The target is an HTH deoR-type domain-containing protein from Faecalibaculum; the chain shown may be one domain of it.

Target sequence: MGHIPVPPFFRSAFLYTCFMNTDKKARQRQAAIRDLLQKQEVVTIREFCETLHASVATIRKDLTLLEERGCLRRVRGGAVSTEGTPRNTVYVSRLHLNEQEKTQIADQAVRLIQPHMKLILDAGTTCARLAQRILEEEIPCTVWTPNLTAIQILSRSPKITLMSAGGILDRDHNRFQGPVPGEFYADLYFLSPDGFCCGQATGTDQEESLRKRSFASQSDKVICLVEPSKEGRVAPFEIFCPAVTITEKGISSK

Starting nanobody, the first baseline, numbered straight along the chain: QVQLQESGGGLVQAGGSLRLSCAASGGIISDFLMGWFRQAPGKEREFVAASNWLVGMIYYADSVRGRFTISRDNAKNTVYLEMNSLKPEDTAVYYCAAGRNPIAFGWRPDEYDFWGQGTQVTVSS

Computed backbone of the complex, before any changes:
């Protein structure tokens, strides 16, 4: 590690080192976890630890990551296989993560919206919760969104001028990849980054991180929604330092 | 208990200007959602402007956007509504309001806990 140069997308060697150290052995262990759940519908943390020769902390970390990817569902003391779908998406696995905190975040965020505002509502399950709150509050507004779930929710409201991103659907994240129209200028841009640490929003995908910067440049105010799994996490690509951040604990602004 | 006292109302010709003041006591205005509402005779109370100072957001009703400006003086603990290009339709009793939760729907009167007694604004043709 000390002789490997830091790629240009990382702020420091420390961040790069954290990124690299989880790669190879973790993937093998995570594959073995999935194999066990195919053979046994329910596996306890103790069984994982004994079979895979790994610590409780390591197994819990793996189960969290695999649940985010839709490969399993965590239960008290272990994990269960997900059934019915041949392939689970990252979006689906995140629907069940931190549901209460996402609701608290959406409840705060919706209160920033005034009738007849123009909004950019980004991808992700937290933003989908905000779309639900906009629908429930019956707020008349114009919304541009790449978020397939938000499109489905907001299409039910006659009070919303709904503009959907076009282009290719990223099925794993339930998001369209089309651009914001050049003349669209939002009052508020809502996003949930992949990581948030030290006032910095970060992303796992370079193109999506650049798109978020573009969305911000077409908006008066950027509202960053940070649920607990994102706090303290540093993903590979820097996005920006948002002016307003909402967590389950409240709103802060710089 | 927050107490709000409006002043600055009166009679003005169409096209004229007025500045309303809302002096607050018993609380610091920066801790509250601060709003202005108005009520014409026989009509429901209507949203005019609100300020969420915590996040630096200001809200205006469409009927007043570009003509009215909400502002504050923290040293005087006072909120202002500067009204320009006044129209006869602006004739109403104007109320200052404060809400305990600074993160609230500023355009909804039920989000506000404290209300002033109001000041009359009359715009003649």
């Amino acid at each position: 590690m000390g002789h490997i140069p830091v790629p240009p997308f990382f702020r420091s060697a420390f961040l790069y080192t954290c990124f690299m150290n989880t790669d190879k052995k973790a993937r093998q262990r995570q594959a073995a976890i999935r194999d066990l759940l195919q053979k046994q519908e329910v596996v306890t943390i103790r069984e994982f630890c004994e079979t895979l020769h790994a610590s409780v902390a390591t197994i819990r970390k793996d189960l969290t990551l695999l649940e985010e990817r839709g490969c399993l569902r965590r239960v008290r003391g272990g994990a269960v296989s997900t059934e019915g779908t041949p392939r689970n998406t990252v979006y689906v696995s995140r629907l069940h993560l931190n549901e209460q905190e996402k609701t608290q975040i959406a409840d705060q965020a919706v209160r920033l919206i005034q009738p007849h505002m123009k909004l950019i509502l980004d991808a992700g399950t937290t933003c989908a919760r905000l779309a639900q709150r906009i629908l429930e509050e019956e707020i008349p507004c114009t919304v541009w969104t790449p978020n397939l779930t938000a499109i489905q929710i907001l299409s039910r409201s006659p009070k919303i001028t709904l503009m959907s991103a076009g282009g290719i659907l990223d099925r794993d994240h339930n998001r369209f990849q089309g651009p914001v129209p050049g003349e669209f200028y939002a009052d508020l841009y809502f996003l949930s980054p992949d990581g948030f640490c030290c006032g910095q929003a970060t992303g796992t995908d370079q193109e999506e991180s650049l798109r978020k910067r573009s969305f911000a440049s077409q908006s008066d105010k950027v509202i960053c929604l940070v649920e607990p799994s994102k706090e303290g996490r540093v993903a590979p690509f820097e996005i920006f330092c948002p002016a307003v951040t909402i967590t389950e604990k409240g709103i802060s602004s710089k | 208990q927050v107490q709000l006292q409006e002043s600055g109302g009166g009679l003005v010709q169409a096209g004229g200007s007025l500045r309303l003041s809302c002096a607050a006591s018993g609380g610091i205005i920066s801790d509250f959602l601060m709003g202005w509402f108005r009520q014409a005779p026989g009509k429901e109370r209507e949203f005019v402007a609100a300020s969420n100072w915590l996040v630096g957001m200001i809200y205006y009703a469409d009927s007043v956007r570009g003509r009215f400006t909400i502002s504050r003086d923290n040293a005087k603990n006072t909120v202002y509504l500067e009204m320009n290009s006044l129209k006869p339709e602006d004739t109403a009793v104007y109320y200052c309001a404060a809400g305990r939760n600074p993160i609230a729907f500023g355009w909804r009167p039920d989000e506000y806990d404290f209300w002033g007694q109001g000041t009359q604004v009359t715009v003649s043709s």

Each effect below came from comparing how a structure prediction model rated the interfaces, so structures and outcomes alike are computed, not measured.

## F to D at position 105

F105 sat in the binder's CDR3, where its ring lay against V110, R111 and E137 of the target. The change put a short, negatively charged side chain there.

Think of F to D at position 105 as a large predicted downgrade to binding. The model no longer settled on a dependable placement, so no contacts could be read for D105. The likely reason is the loss of a big hydrophobic surface, with a new negative charge near the target's E137 as a further problem. The baseline stayed as it was.

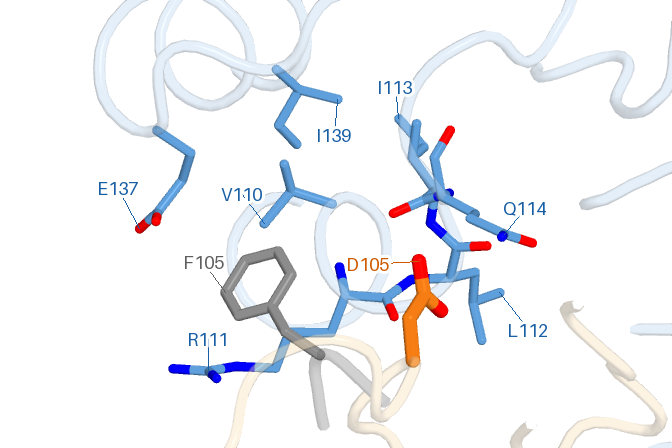
F to D at position 105, with the old side chain in gray, the new one in orange and target residues including V110, R111 and E137 in blue; the variant is laid onto the baseline's pose. In every panel, a dashed line is a polar contact in that particular model; the description keeps to bonds found in a majority of the models.

## Y to S at position 59

Y59, in CDR2, did two jobs in the baseline. Its side chain hydrogen-bonded to the backbone of the target's L112, and its ring rested on L112, Q114 and M117. Serine kept a hydroxyl but had no ring.

What happened to predicted binding with Y to S at position 59 was that it went down, by a large margin. The variant gave no trustworthy pose. Serine can still hydrogen-bond, so the missing aromatic bulk is the likelier cause. The variant was dropped.

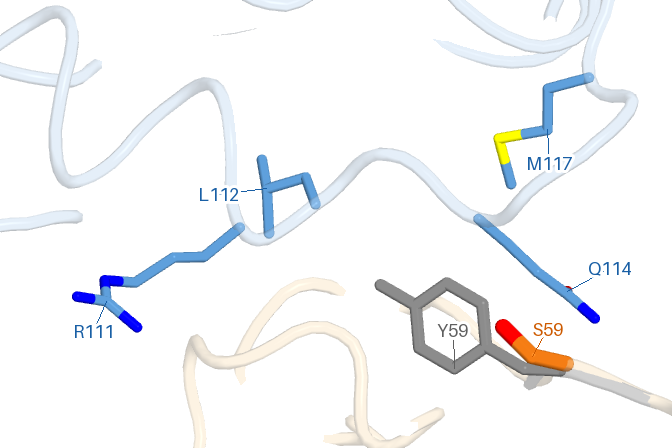
Y to S at position 59, laid onto the baseline's pose, with the target's R111, L112, Q114 and M117.

## Y to N at position 59, with I to W at position 103

This variant carried two changes. The first replaced the same CDR2 tyrosine, with its hydrogen bond and its ring contacts, by a small polar side chain. The second replaced I103 in CDR3, which lay against I251 of the target, with a much larger aromatic.

Outcome of the pair: predicted to strongly destabilize the complex with the target. Neither new residue had a reliable position. Asparagine lacks the tyrosine's ring and tryptophan may have been too bulky for its place, but the two were never separated here, so the blame can't be divided. The baseline did not move.

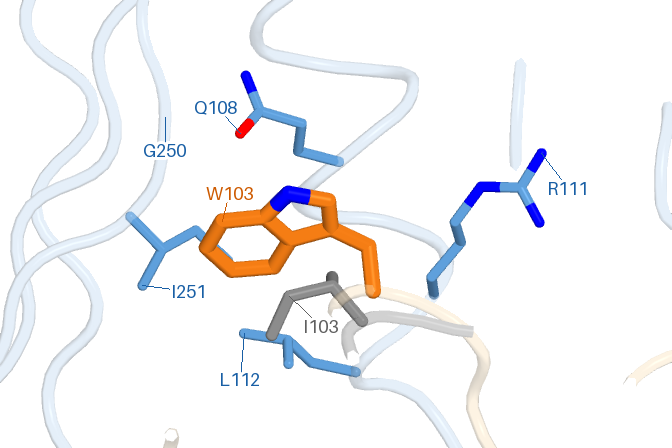
I to W at position 103, one of the variant's two changes, laid onto the baseline's pose, with target residues including Q108, R111 and I251.

## G to N at position 56

G56 sat in CDR2 and made only marginal contact with the target's K221. The change gave this glycine position a polar side chain.

Computed G to N at position 56 vs. the baseline: positive for binding, a plain predicted gain. N56 now formed a backbone hydrogen bond to K221. That bond did not come from the new side chain, so a likely reason is that asparagine, less flexible than glycine, helped hold the loop in place. N56 was carried forward into the new baseline.

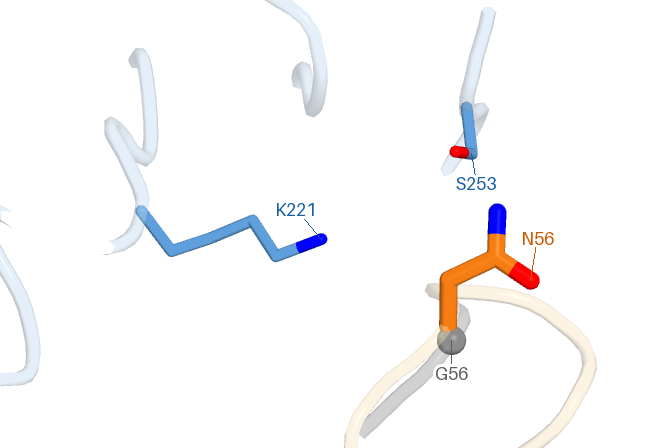
G to N at position 56, with the target's K221 and S253.

## I to D at position 103

In the new baseline, I103 in CDR3 touched Q108 and R111 of the target as well as I251. The change swapped this hydrophobic side chain for a charged one.

I to D at position 103 likely made the binder a much looser one than the baseline, by the model's estimate. No stable placement remained to inspect. An opposite charge on R111 might have seemed inviting, but aspartate gives up the hydrophobic surface that met I251, which probably cost more. The baseline was kept.

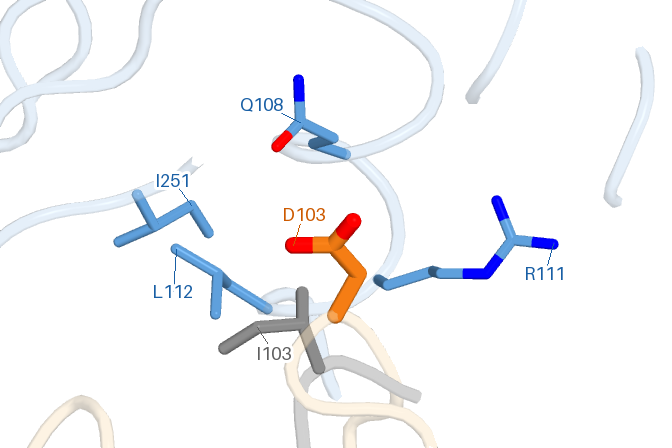
I to D at position 103, laid onto the baseline's pose, with the target's Q108, R111, L112 and I251.

## I to E at position 103, with W to I at position 107

Again there were two changes, both in CDR3. One put a longer acidic side chain in place of I103 and its contacts with Q108, R111 and I251. The other replaced W107, whose side chain hydrogen-bonded to the backbone of the target's I113 and whose rings covered Q114 and P115.

Think of this pair as a large downgrade to predicted binding. The model could not place the variant with any certainty. Isoleucine cannot make tryptophan's side-chain hydrogen bond, and glutamate brings charge to a hydrophobic contact; either could have hurt, and the test did not isolate them. Nothing was carried forward.

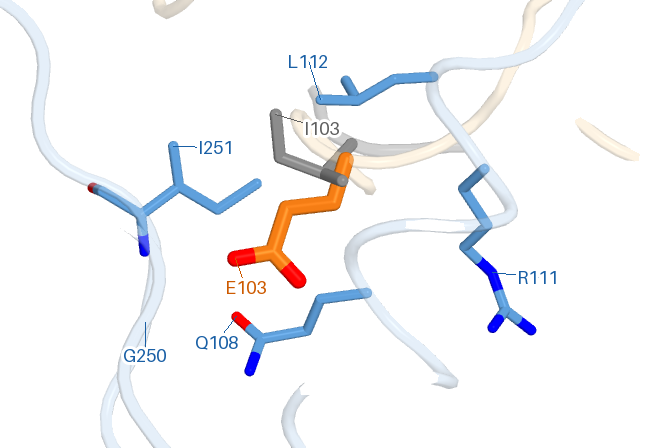
I to E at position 103, one of the variant's two changes, laid onto the baseline's pose, with target residues including Q108, R111 and I251.

## Y to F at position 59, with I to S at position 103

The CDR2 change was narrow: phenylalanine kept the ring that sat against L112, Q114 and M117 but lost the hydroxyl, and with it the side-chain hydrogen bond to the backbone of L112. The CDR3 change was broader, trimming I103 to a small polar residue.

What happened to binding with these two changes was that it went far down, as predicted. Neither residue's contacts could be trusted afterward. The lost hydrogen bond and the lost hydrophobic bulk are both plausible causes, and their shares are unknown. The baseline held.

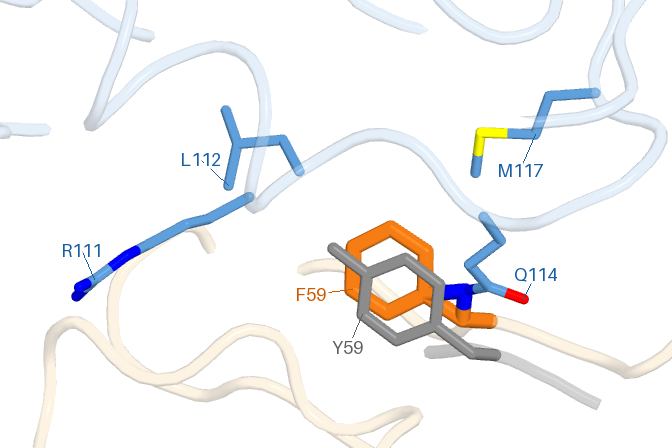
Y to F at position 59, one of the variant's two changes, with the target's R111, L112, Q114 and M117.

## I to F at position 103

Here I103 was changed alone, and to another hydrophobic residue. The isoleucine had been touching Q108, R111 and I251; phenylalanine offered a larger, flat aromatic ring instead.

Outcome of I to F at position 103: predicted to destabilize the complex with the target, and by a lot. No dependable pose came back. Since the new side chain was still hydrophobic, the likely trouble was its size or shape. The variant was set aside.

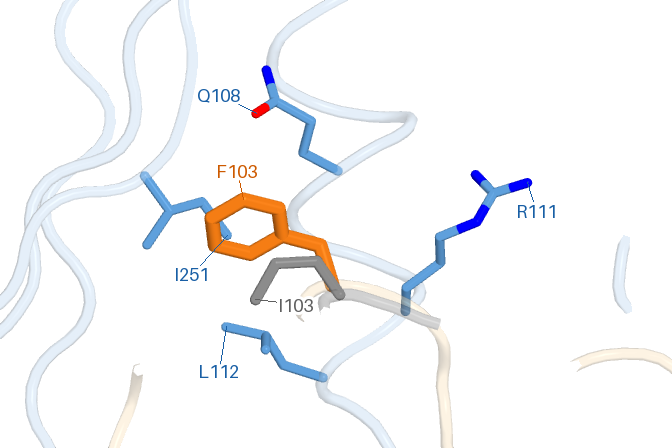
I to F at position 103, laid onto the baseline's pose, with the target's Q108, R111, L112 and I251.

## I to Q at position 103

The same CDR3 position, with the same three target neighbors, next received a polar, uncharged side chain.

Computed I to Q at position 103 vs. the baseline: negative for binding, a plain predicted loss rather than a large one. Q103 still touched I251 but no longer Q108 or R111, while M57 in CDR2 gained a contact with K221. That gain evidently did not make up the difference, probably because glutamine is a poorer match for hydrophobic I251. The baseline remained.

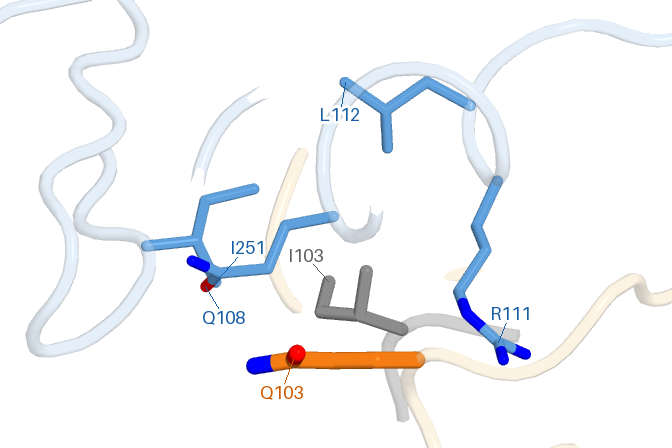
I to Q at position 103, with the target's Q108, R111, L112 and I251.

## N to D at position 52

N52, in CDR2, had only a slight contact with L112 of the target. The change kept the size nearly the same and added a negative charge.

N to D at position 52 likely made the binder far looser than the baseline, according to the prediction. The pose was too uncertain to show what D52 touched. So small a contact does not explain so large a drop; a charge placed near hydrophobic L112 may be part of it. N52 was retained.

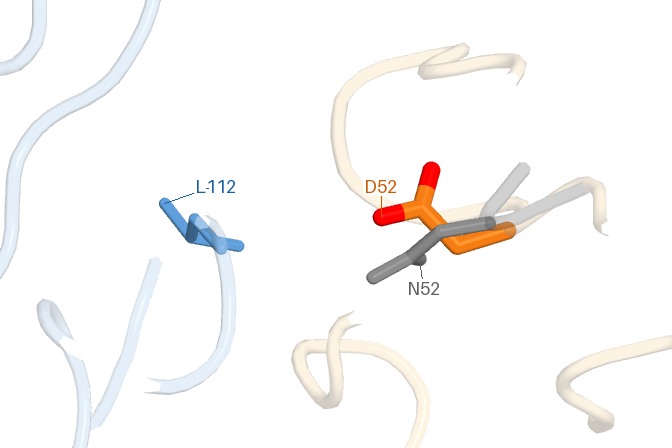
N to D at position 52, laid onto the baseline's pose, with the target's L112.

## W to E at position 53

W53 was also in CDR2, but it had no lasting contact with the target. The change exchanged a large aromatic for an acidic side chain.

Think of W to E at position 53 as a plain upgrade to predicted binding. E53 did not touch the target either. Nearby, V55 gained contact with L112 and M57 with K221, while V55 lost its backbone hydrogen bond to K221. The benefit may have come through these neighbors, but the contacts don't settle why. E53 joined N56 in the new baseline.

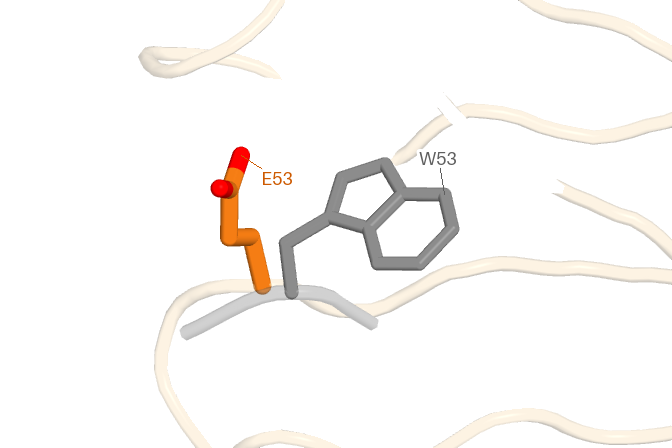
W to E at position 53, where no target residue is close enough to be drawn.

## V to E at position 55, with F to L at position 105

V55, in CDR2, lay among the target's L112, V244 and I251. F105, in CDR3, still covered V110, R111 and E137. The two changes put a charge at the first position and a smaller, non-aromatic hydrophobic at the second.

What happened to predicted binding with this pair was that it went down sharply. No usable pose was left. Glutamate among three hydrophobic residues is an obvious suspect, but the loss of the phenylalanine ring may have contributed, and the variant cannot tell them apart. The baseline was unchanged.

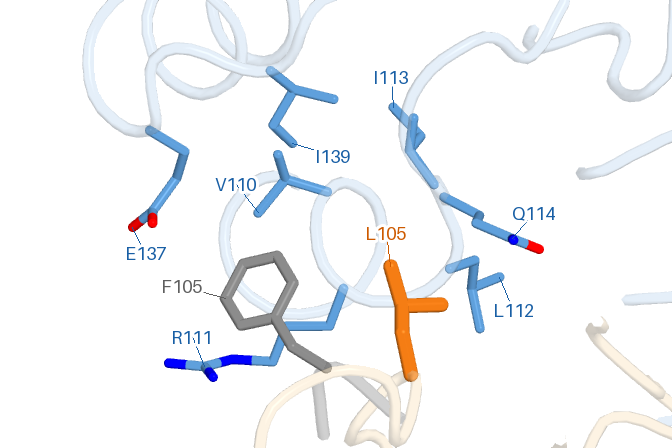
F to L at position 105, one of the variant's two changes, laid onto the baseline's pose, with target residues including V110, R111 and E137.

## I to L at position 103

This was the mildest change at position 103: leucine has the same size and hydrophobic character as isoleucine, with a different branching. The old residue's neighbors were again Q108, R111 and I251.

Outcome of I to L at position 103: predicted to destabilize the complex with the target, a plain loss. L103 kept Q108 and I251 but let go of R111, and L54 in CDR2 gained contact with I251. Shape is the likely reason, since little else differed. I103 stayed.

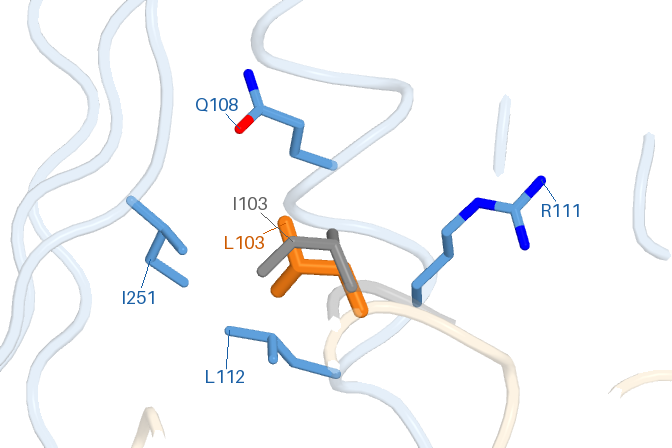
I to L at position 103, with the target's Q108, R111, L112 and I251.

## I to T at position 28, with G to A at position 99

I28 sat in CDR1 and G99 in CDR3, and neither had a lasting contact with the target. Threonine made the first position more polar; alanine added a methyl group at the second.

Computed pair vs. the baseline: positive for binding, a plain predicted gain. Neither T28 nor A99 touched the target, so the contacts don't explain the result, and it can't be assigned to one change or the other. Both were carried forward.

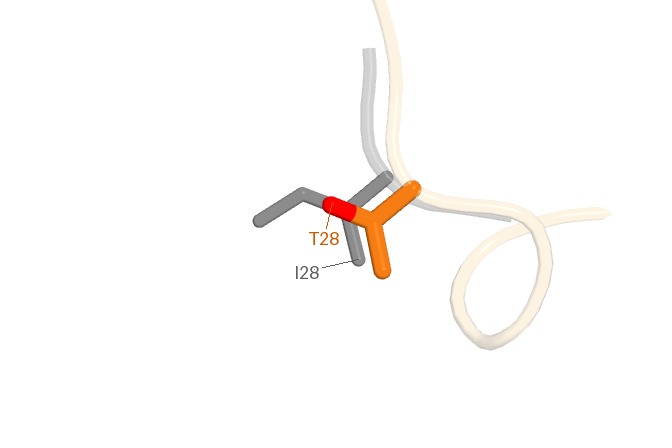
I to T at position 28, one of the variant's two changes, where no target residue is close enough to be drawn.

## The design that came out ahead

The last variant was the overall best, predicted to be far better than the start. It carried T28, E53, N56 and A99.

Final nanobody: QVQLQESGGGLVQAGGSLRLSCAASGGTISDFLMGWFRQAPGKEREFVAASNELVNMIYYADSVRGRFTISRDNAKNTVYLEMNSLKPEDTAVYYCAAARNPIAFGWRPDEYDFWGQGTQVTVSS

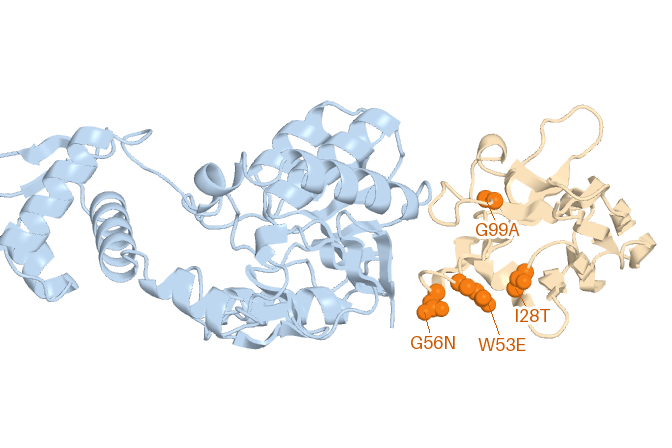
The whole final complex, with the target in pale blue, the binder in pale orange and the side chains that differ from the start as orange spheres.

## What this target wants from a binder

The predictions favor a hydrophobic core with a few well-placed polar contacts. Position 103 was the most closely tested: isoleucine beat D, F, Q and L when each was tried alone, so keep its size and shape as well as its hydrophobicity. W, E and S also failed there, though each came with a second change.

Position 105 favors a large hydrophobic side chain against V110, R111 and E137. Aspartate failed alone; leucine remains unresolved. Position 59 favors tyrosine: serine failed alone, while N and F failed only in company. Keep V55 and M57 facing the target's hydrophobic residues, and W107 against Q114 and P115, although 55 and 107 were changed only in pairs and 57 never. R108, also untested, paired its positive charge with E137.

Avoid acidic residues at 52 and 103, and be wary of one at 55. An acid was favored at 53, which is away from the contacts, so position matters more than charge alone. Asparagine at 56 was favored along with a backbone hydrogen bond to K221. Finally, positions that don't touch the target are still worth testing, as 53 and the pair at 28 and 99 suggest.